Mutating a minibinder against a Chondromyces STAS/SEC14 protein

The target is a STAS/SEC14 domain-containing protein from Chondromyces, possibly a single domain of it.

Target sequence: MFLIKVDRIRALVLCTLWGRIELDEMRRFDTEFGDALTCLQGRNIRINADFRGLKPVAPQIAEILRRRQEHALDCGATKIAEVADSEVLSLQLTRIARESGADRITRRFPTDLAARVWLLDDQA

Starting binder, 69 residues in three helices: HKSVSEELLDLLIALREEESRPPANPEARAKRIEAIYDRLIEIVQRLPDEEFDKFQRRFEQWVRERRRQ

Co-folded model of the target and the binder:
């Protein structure tokens, strides 16, 4: 399951993924997330990705995340906050972020509050 | 006989141990880490949600016990 919200005023993309995501659903996420990034291209994009309750994903799905992290960097993303409650998923997310290069702008938090505080802090 | 849960725990422990050591050969270490990771994801993808949740709790306890030592 997924949900995407775009705050055009703050150039903020809020996404939530949870449960067992299959490829068909992930392809829909891929389209919507890509559209959000394109819409905000060139701005100071900040991304909040809430992965609480997400099961580790298949390699094909991990590749979609990797490509969209590259796309986010190309569009001007400066901060990615990930909220995660699973050690196995966190391992997977760390590898994906290293492969995309997004690890430089990504931080992971156990709670939504901690992620929001960091994400909306305007300091570098 | 190892259960699936025990195999997953062994893989995660092995992964953390590979990552914690200075590499004598970084390319060889990266290949071993990739193999462990690939096997881990393969097993987790086939695992029922209840069994995955049980494993997650067991691994989290293992991590906490290592921190106390």
């Amino acid at each position: 399951m997924f949900l995407i919200k775009v705050d055009r005023i703050r150039a903020l993309v809020l996404c939530t993924l949870w449960g067992r995501i299959e490829l068909d659903e992930m392809r829909r996420f891929d389209t919507e997330f890509g559209d959000a990034l394109t819409c905000l291209q060139g701005r100071n994009i900040r991304i909040n990705a809430d992965f609480r309750g997400l099961k580790p994903v298949a390699p094909q799905i991990a590749e979609i995340l990797r490509r969209r992290q590259e796309h986010a960097l190309d569009c001007g993303a400066t901060k990615i906050a990930e909220v995660a409650d699973s050690e196995v998923l966190s391992l997977q997310l760390t590898r994906i972020a290293r492969e995309s290069g997004a690890d430089r702008i990504t931080r992971r938090f156990p709670t939504d509050l901690a992620a929001r505080v960091w994400l909306l802090d305007d300091q570098a | 006989h190892k259960s699936v849960s025990e195999e997953l725990l062994d893989l995660l422990i092995a992964l953390r141990e590979e990552e914690s050591r200075p590499p004598a050969n970084p390319e060889a270490r990266a290949k071993r880490i990739e193999a462990i990771y690939d096997r881990l994801i393969e097993i987790v993808q086939r695992l029922p949600d209840e069994e995955f949740d049980k494993f997650q709790r067991r691994f989290e306890q293992w991590v906490r016990e290592r921190r106390r030592q």

The target's site comprises loop residues R20, K55 to A58, D85 and S86, and helical residues P59, E87, V88, L91, Q92, R95 and R98. All structures and outcomes here are computed, not measured. Each candidate is compared with the parent sequence, the best binder so far, and mutations are always in the binder.

1. All told, the L12->K, I33->V, Y37->F variant is predicted to bind much more weakly. In the parent, L12 rests on target L91, I33 grazes target R95, and Y37 touches R95 and hydrogen-bonds to target Q92. No reliable pose emerges. Placing a charge beside leucine or removing the tyrosine hydroxyl could each contribute.

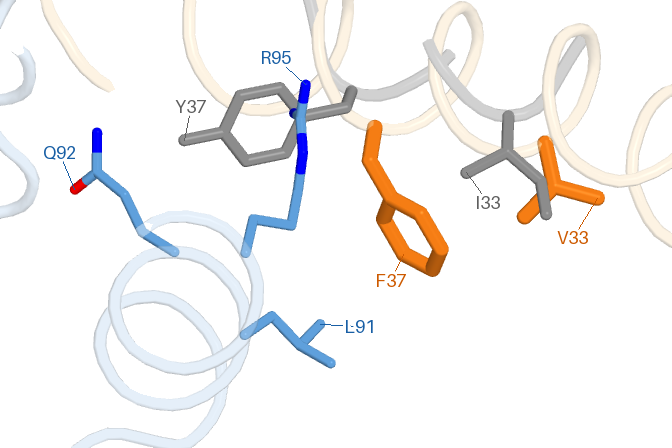
Y37->F and I33->V near target L91, Q92 and R95, with old side chains gray, new ones orange and target residues blue. Throughout, dashed lines are the polar contacts of just the one model drawn; the discussion ignores those that don't recur across predictions.

2. Predicted effect on affinity, L15->E with I41->V: strongly detrimental. L15 lies against target L91, while I41 only brushes the target around P59 and Q92. The variant cannot be placed confidently, perhaps because a carboxylate is a poor partner for leucine.

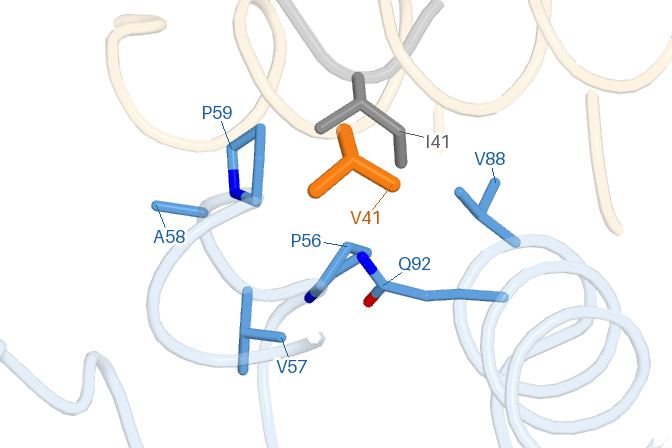
I41->V overlaid on the parent pose, near target P56 to P59, V88 and Q92.

3. With Y37->L, D49->E and E60->R, predicted binding weakens. L37 touches target L91 and R95 but loses the hydrogen bond to Q92. E49 keeps target K55 but leaves R20, and binder F52 slips off target V88. These losses apparently outweigh new bonds from R60 to the target D85 backbone and from binder D38 to target R95.

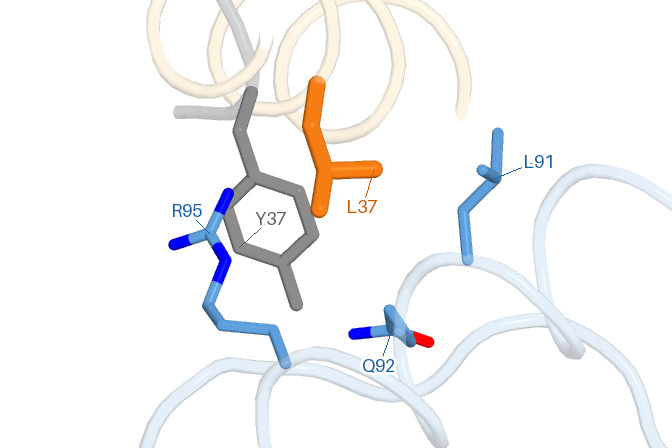
Y37->L beside target L91, Q92 and R95.

4. The Q45->D, F52->L variant is expected to bind far more weakly, and its pose is uncertain. Q45 hydrogen-bonds to the backbone of target P56 and A58, and F52 covers target K55, P56 and V88. Aspartate is shorter and lacks the amide donor, while leucine offers less surface, so either could be responsible.

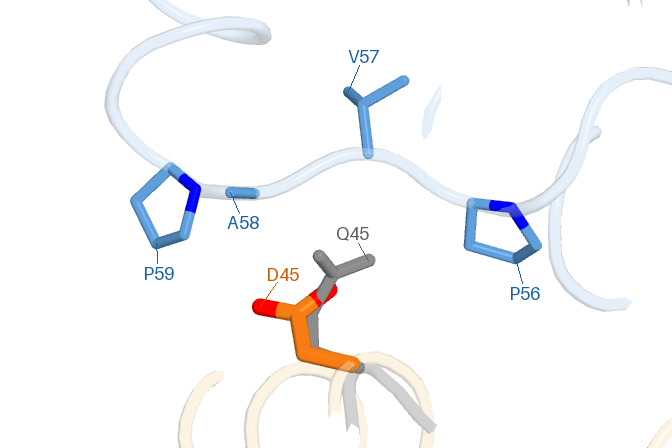
Q45->D overlaid on the parent pose, beside target P56 to P59.

5. Expected effect on affinity, I41->V, V44->A and Q45->G: strongly detrimental. All three trim helix 2 where it faces the target's P56 loop, with V44 resting on P56 itself. No dependable pose results. Lost packing is a plausible cause, and glycine may also loosen the helix.

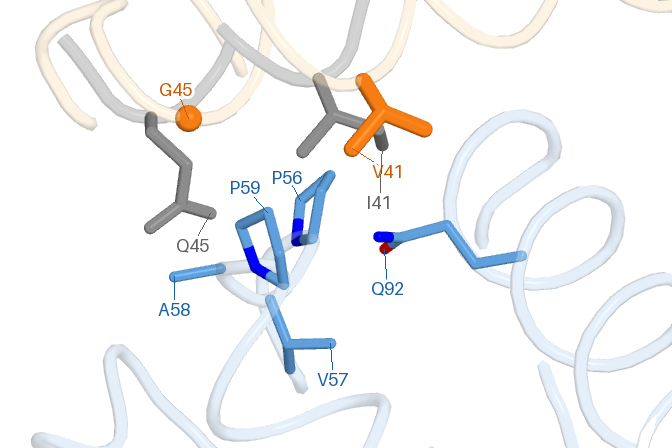
Q45->G and I41->V near target P56 to P59 and Q92.

6. With L12->F and Q45->E, modelled binding weakens sharply, leaving no trustworthy pose. Phenylalanine may crowd target L91, where L12 sits. Glutamate matches glutamine in length but cannot donate a hydrogen bond to a carbonyl in the target loop.

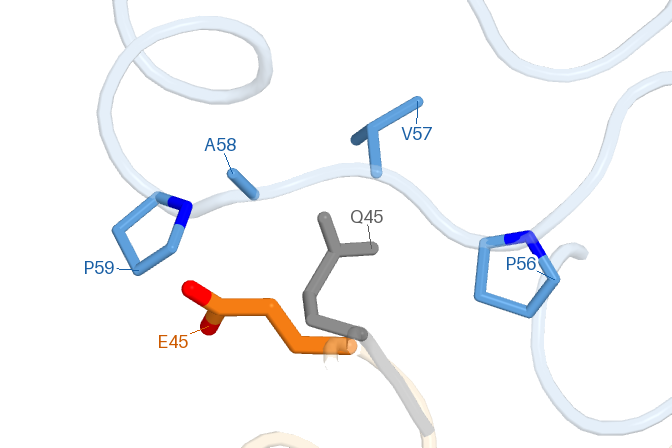
Q45->E beside target P56 to P59.

7. Overall, the L15->N, Y37->H variant is predicted to bind more weakly. Both new residues touch target L91, but H37 lacks tyrosine's contacts with target Q92 and R95. Binder D38 gains a salt bridge to R95, which apparently does not make up for this more polar covering of L91.

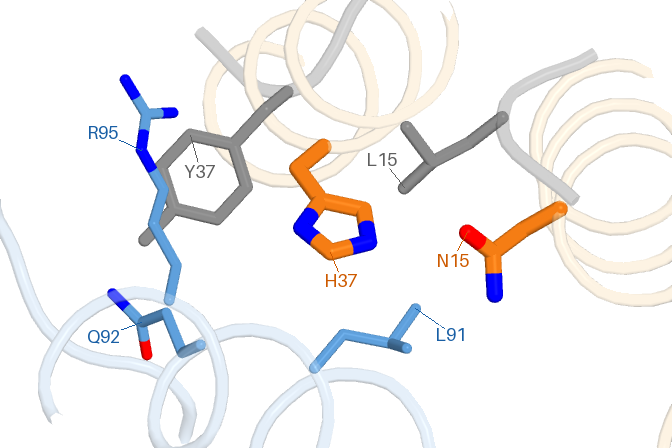
Y37->H and L15->N near target L91, Q92 and R95.

8. Predicted effect on affinity, A24->K, A30->K and E60->K: beneficial. Positions 24 and 30 have no stable target contact before or after. E60 barely reaches the acidic target residues D85 and E87, whereas K60 hydrogen-bonds to the D85 backbone. Reversing the charge plausibly helps, though it is not isolated, and R60 makes the same bond in the unsuccessful candidate 3. This becomes the parent sequence.

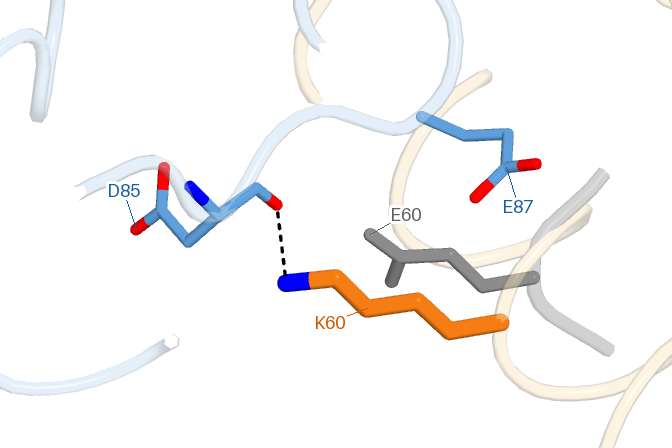
E60->K beside target D85 and E87.

9. With E34->D and D49->Y, predicted binding falls steeply. E34 only skims target R95, but D49 forms a salt bridge with target R20 in the current parent. The variant has no reliable pose, possibly because tyrosine cannot supply that charge.

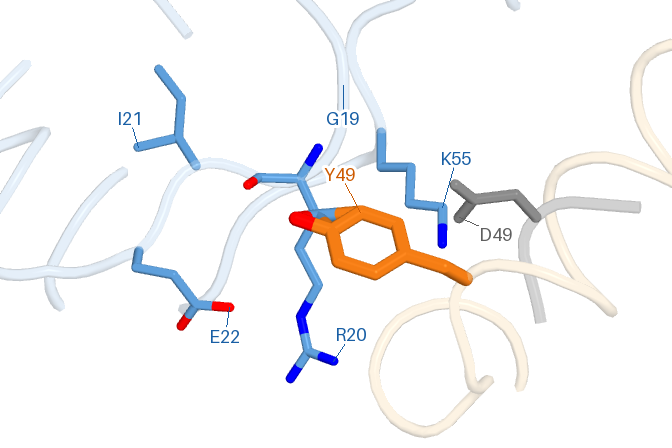
D49->Y near target G19 to E22 and K55.

10. The P48->E, D49->W variant is expected to bind much more weakly and cannot be positioned with confidence. Loop residue P48 hardly touches target R20. Tryptophan again removes the charge that pairs with R20, and an acid one position earlier does not appear to compensate.

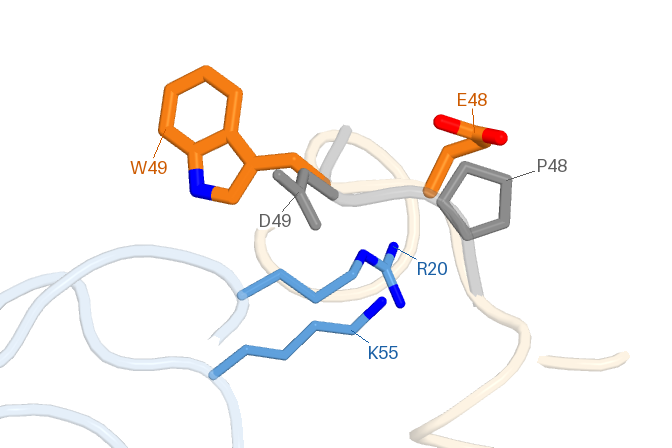
D49->W and P48->E overlaid on the parent pose, near target R20 and K55.

11. Computed effect on affinity, L15->F with Q56->F: strongly detrimental. L15 contacts target L91, and Q56 hydrogen-bonds to target S86. Phenylalanine adds bulk at both positions and cannot make that bond, which may explain why no convincing pose appears.

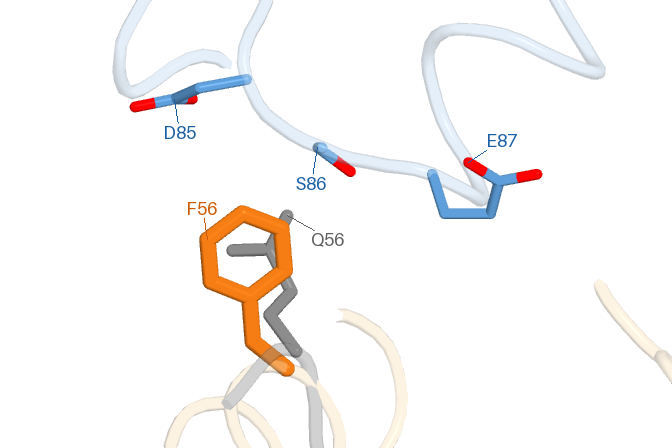
Q56->F overlaid on the parent pose, beside target D85, S86 and E87.

12. With Q45->N and L47->P, modelled binding weakens greatly, and the pose is unresolved. Both parent residues use their backbones to hydrogen-bond to target R20. Proline could distort this turn, while asparagine may fall short of the target backbone at P56 and A58.

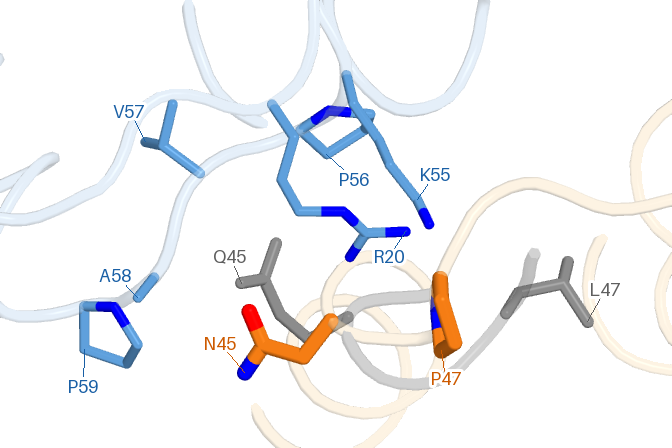
Q45->N and L47->P overlaid on the parent pose, near target R20 and K55 to P59.

13. All told, the Q45->M, Q56->H, F59->K variant is predicted to bind far more weakly. Methionine lacks the amide that bonds to the target loop, histidine changes the partner of target S86, and lysine replaces a ring lying on target E87. Without a credible pose, these effects cannot be separated.

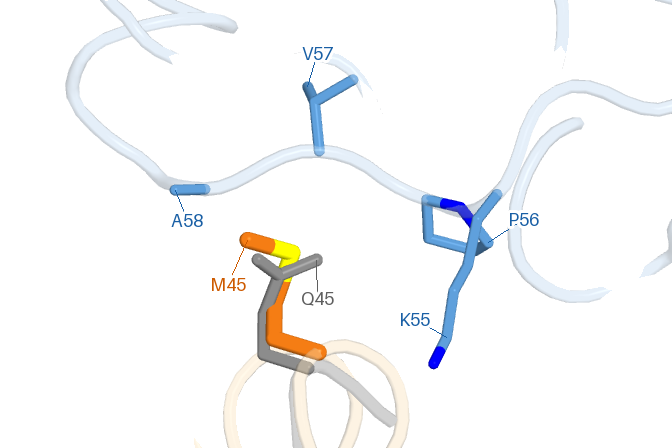
Q45->M overlaid on the parent pose, beside target K55 to A58.

14. Predicted effect on affinity, E19->F with Q56->D: beneficial. Neither residue at 19 holds a steady contact. D56 keeps the hydrogen bond to target S86 and adds bonds to the backbone of target E87 and V88. A short carboxylate suits the exposed NH groups at the start of a helix, making this the likelier cause. Meanwhile binder E34 pairs with target R95, Y37 shifts from target Q92 to L91, and L15 leaves L91. Both mutations enter the parent sequence.

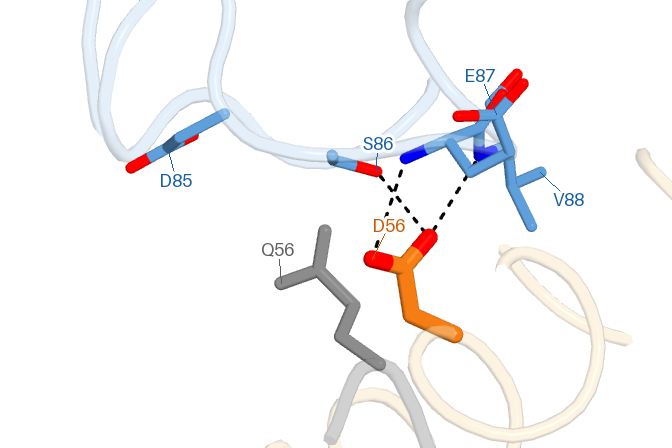
Q56->D beside target D85 to V88.

15. With L12->M and L40->I, predicted binding improves. L12 has no stable contact in this parent, whereas M12 reaches target V88 and L91, perhaps thanks to its long, flexible side chain. I40 only grazes V88, which L40 contacts more fully. Binder L15, Y37 and V44 regain target L91, Q92 and P56, respectively. Salt bridges from binder E34 and D38 to target R95 disappear, suggesting that packing matters more here. The pair is carried forward.

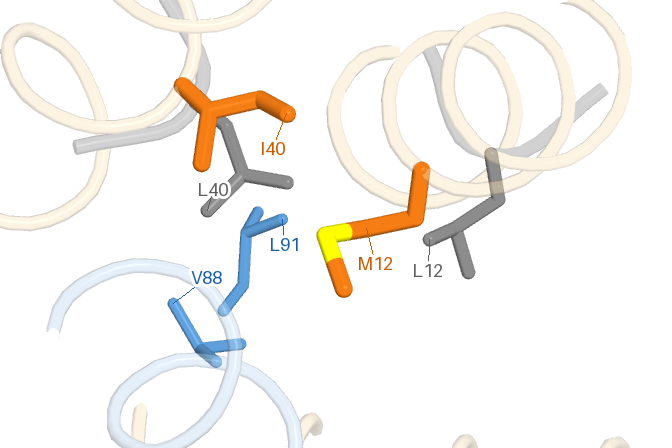
L12->M and L40->I near target V88 and L91, with the previous binder overlaid on the new pose.

16. The I41->V, Q45->G variant is expected to bind much more weakly. V41 settles against target P59, but G45 loses all of glutamine's contacts with target P56 to A58 and merely brushes R20. Binder D56 also loses its bond to the target V88 backbone, and K60 leaves target E87, suggesting that the disturbance spreads.

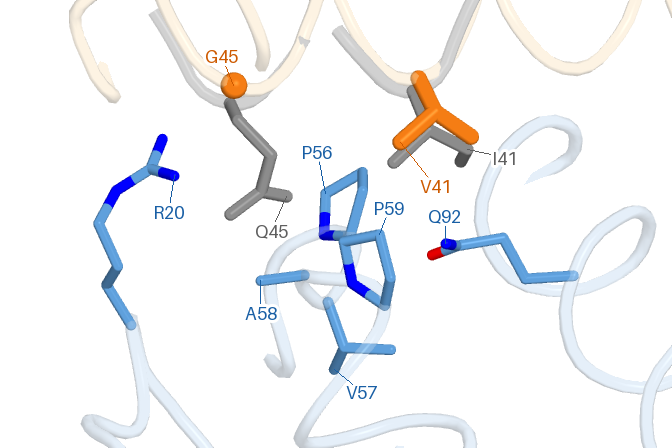
Q45->G and I41->V near target R20, P56 to P59 and Q92.

17. Effect on affinity, F19->D with Q45->V: essentially none expected. D19 loses a faint contact with target R98. V45 gives up glutamine's side-chain hydrogen bonds but still touches target V57 and bonds through its backbone to target R20, while binder V44 gains target V88. Glutamine's bonds therefore seem dispensable in this context, perhaps because packing compensates. The parent sequence stays.

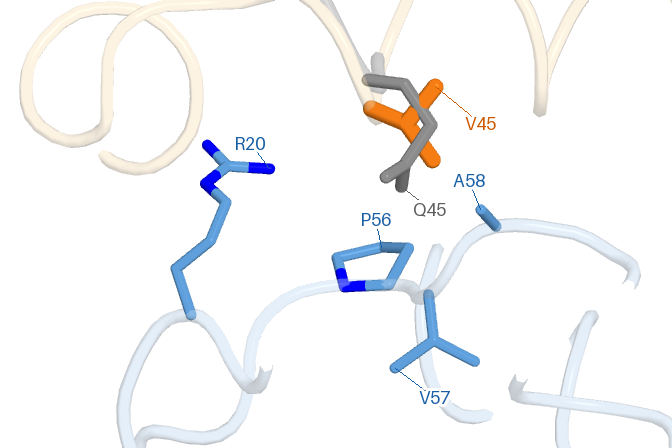
Q45->V near target R20, P56, V57 and A58.

The best design is candidate 15, which carries L12->M, E19->F, A24->K, A30->K, L40->I, Q56->D and E60->K. It has a confidently modelled interface and is predicted to bind far more strongly than the starting binder.

Final sequence: HKSVSEELLDLMIALREEFSRPPKNPEARKKRIEAIYDRIIEIVQRLPDEEFDKFDRRFKQWVRERRRQ

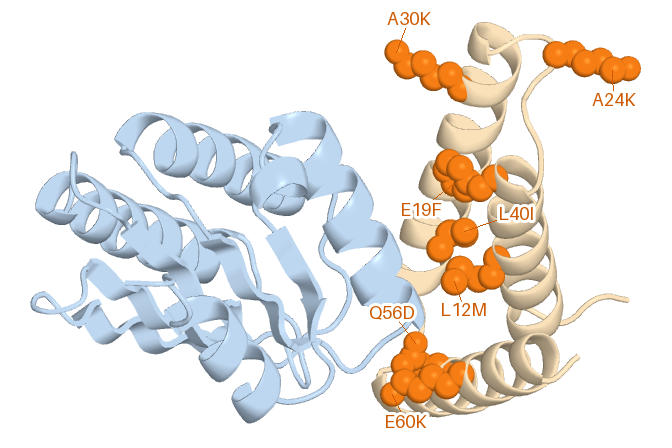
The final complex, with the target pale blue, the binder pale orange and side chains that differ from the start as orange spheres.

The predictions favor nonpolar cover for target V88 and L91, supplied by binder M12, L15, F52 and F55, with Y37 spanning target L91, Q92 and R95. At the start of that target helix, they favor a short acid at binder 56, flanked by F59 on target E87 and K60 bonding to the D85 backbone. Along the target's P56 loop, they favor V44 and glutamine at 45, although valine is tolerated alongside F19->D. Binder D49 and D53 supply negative charge for target R20 and K55, and the L47 backbone also holds R20.

The predictions disfavor variants with polar or bulky replacements at binder 12 and 15, aromatic rings at 49 or 56, loss of Y37, proline at 47, or glycine or acids at 45. Because every candidate combines mutations, these preferences remain inferences about individual positions.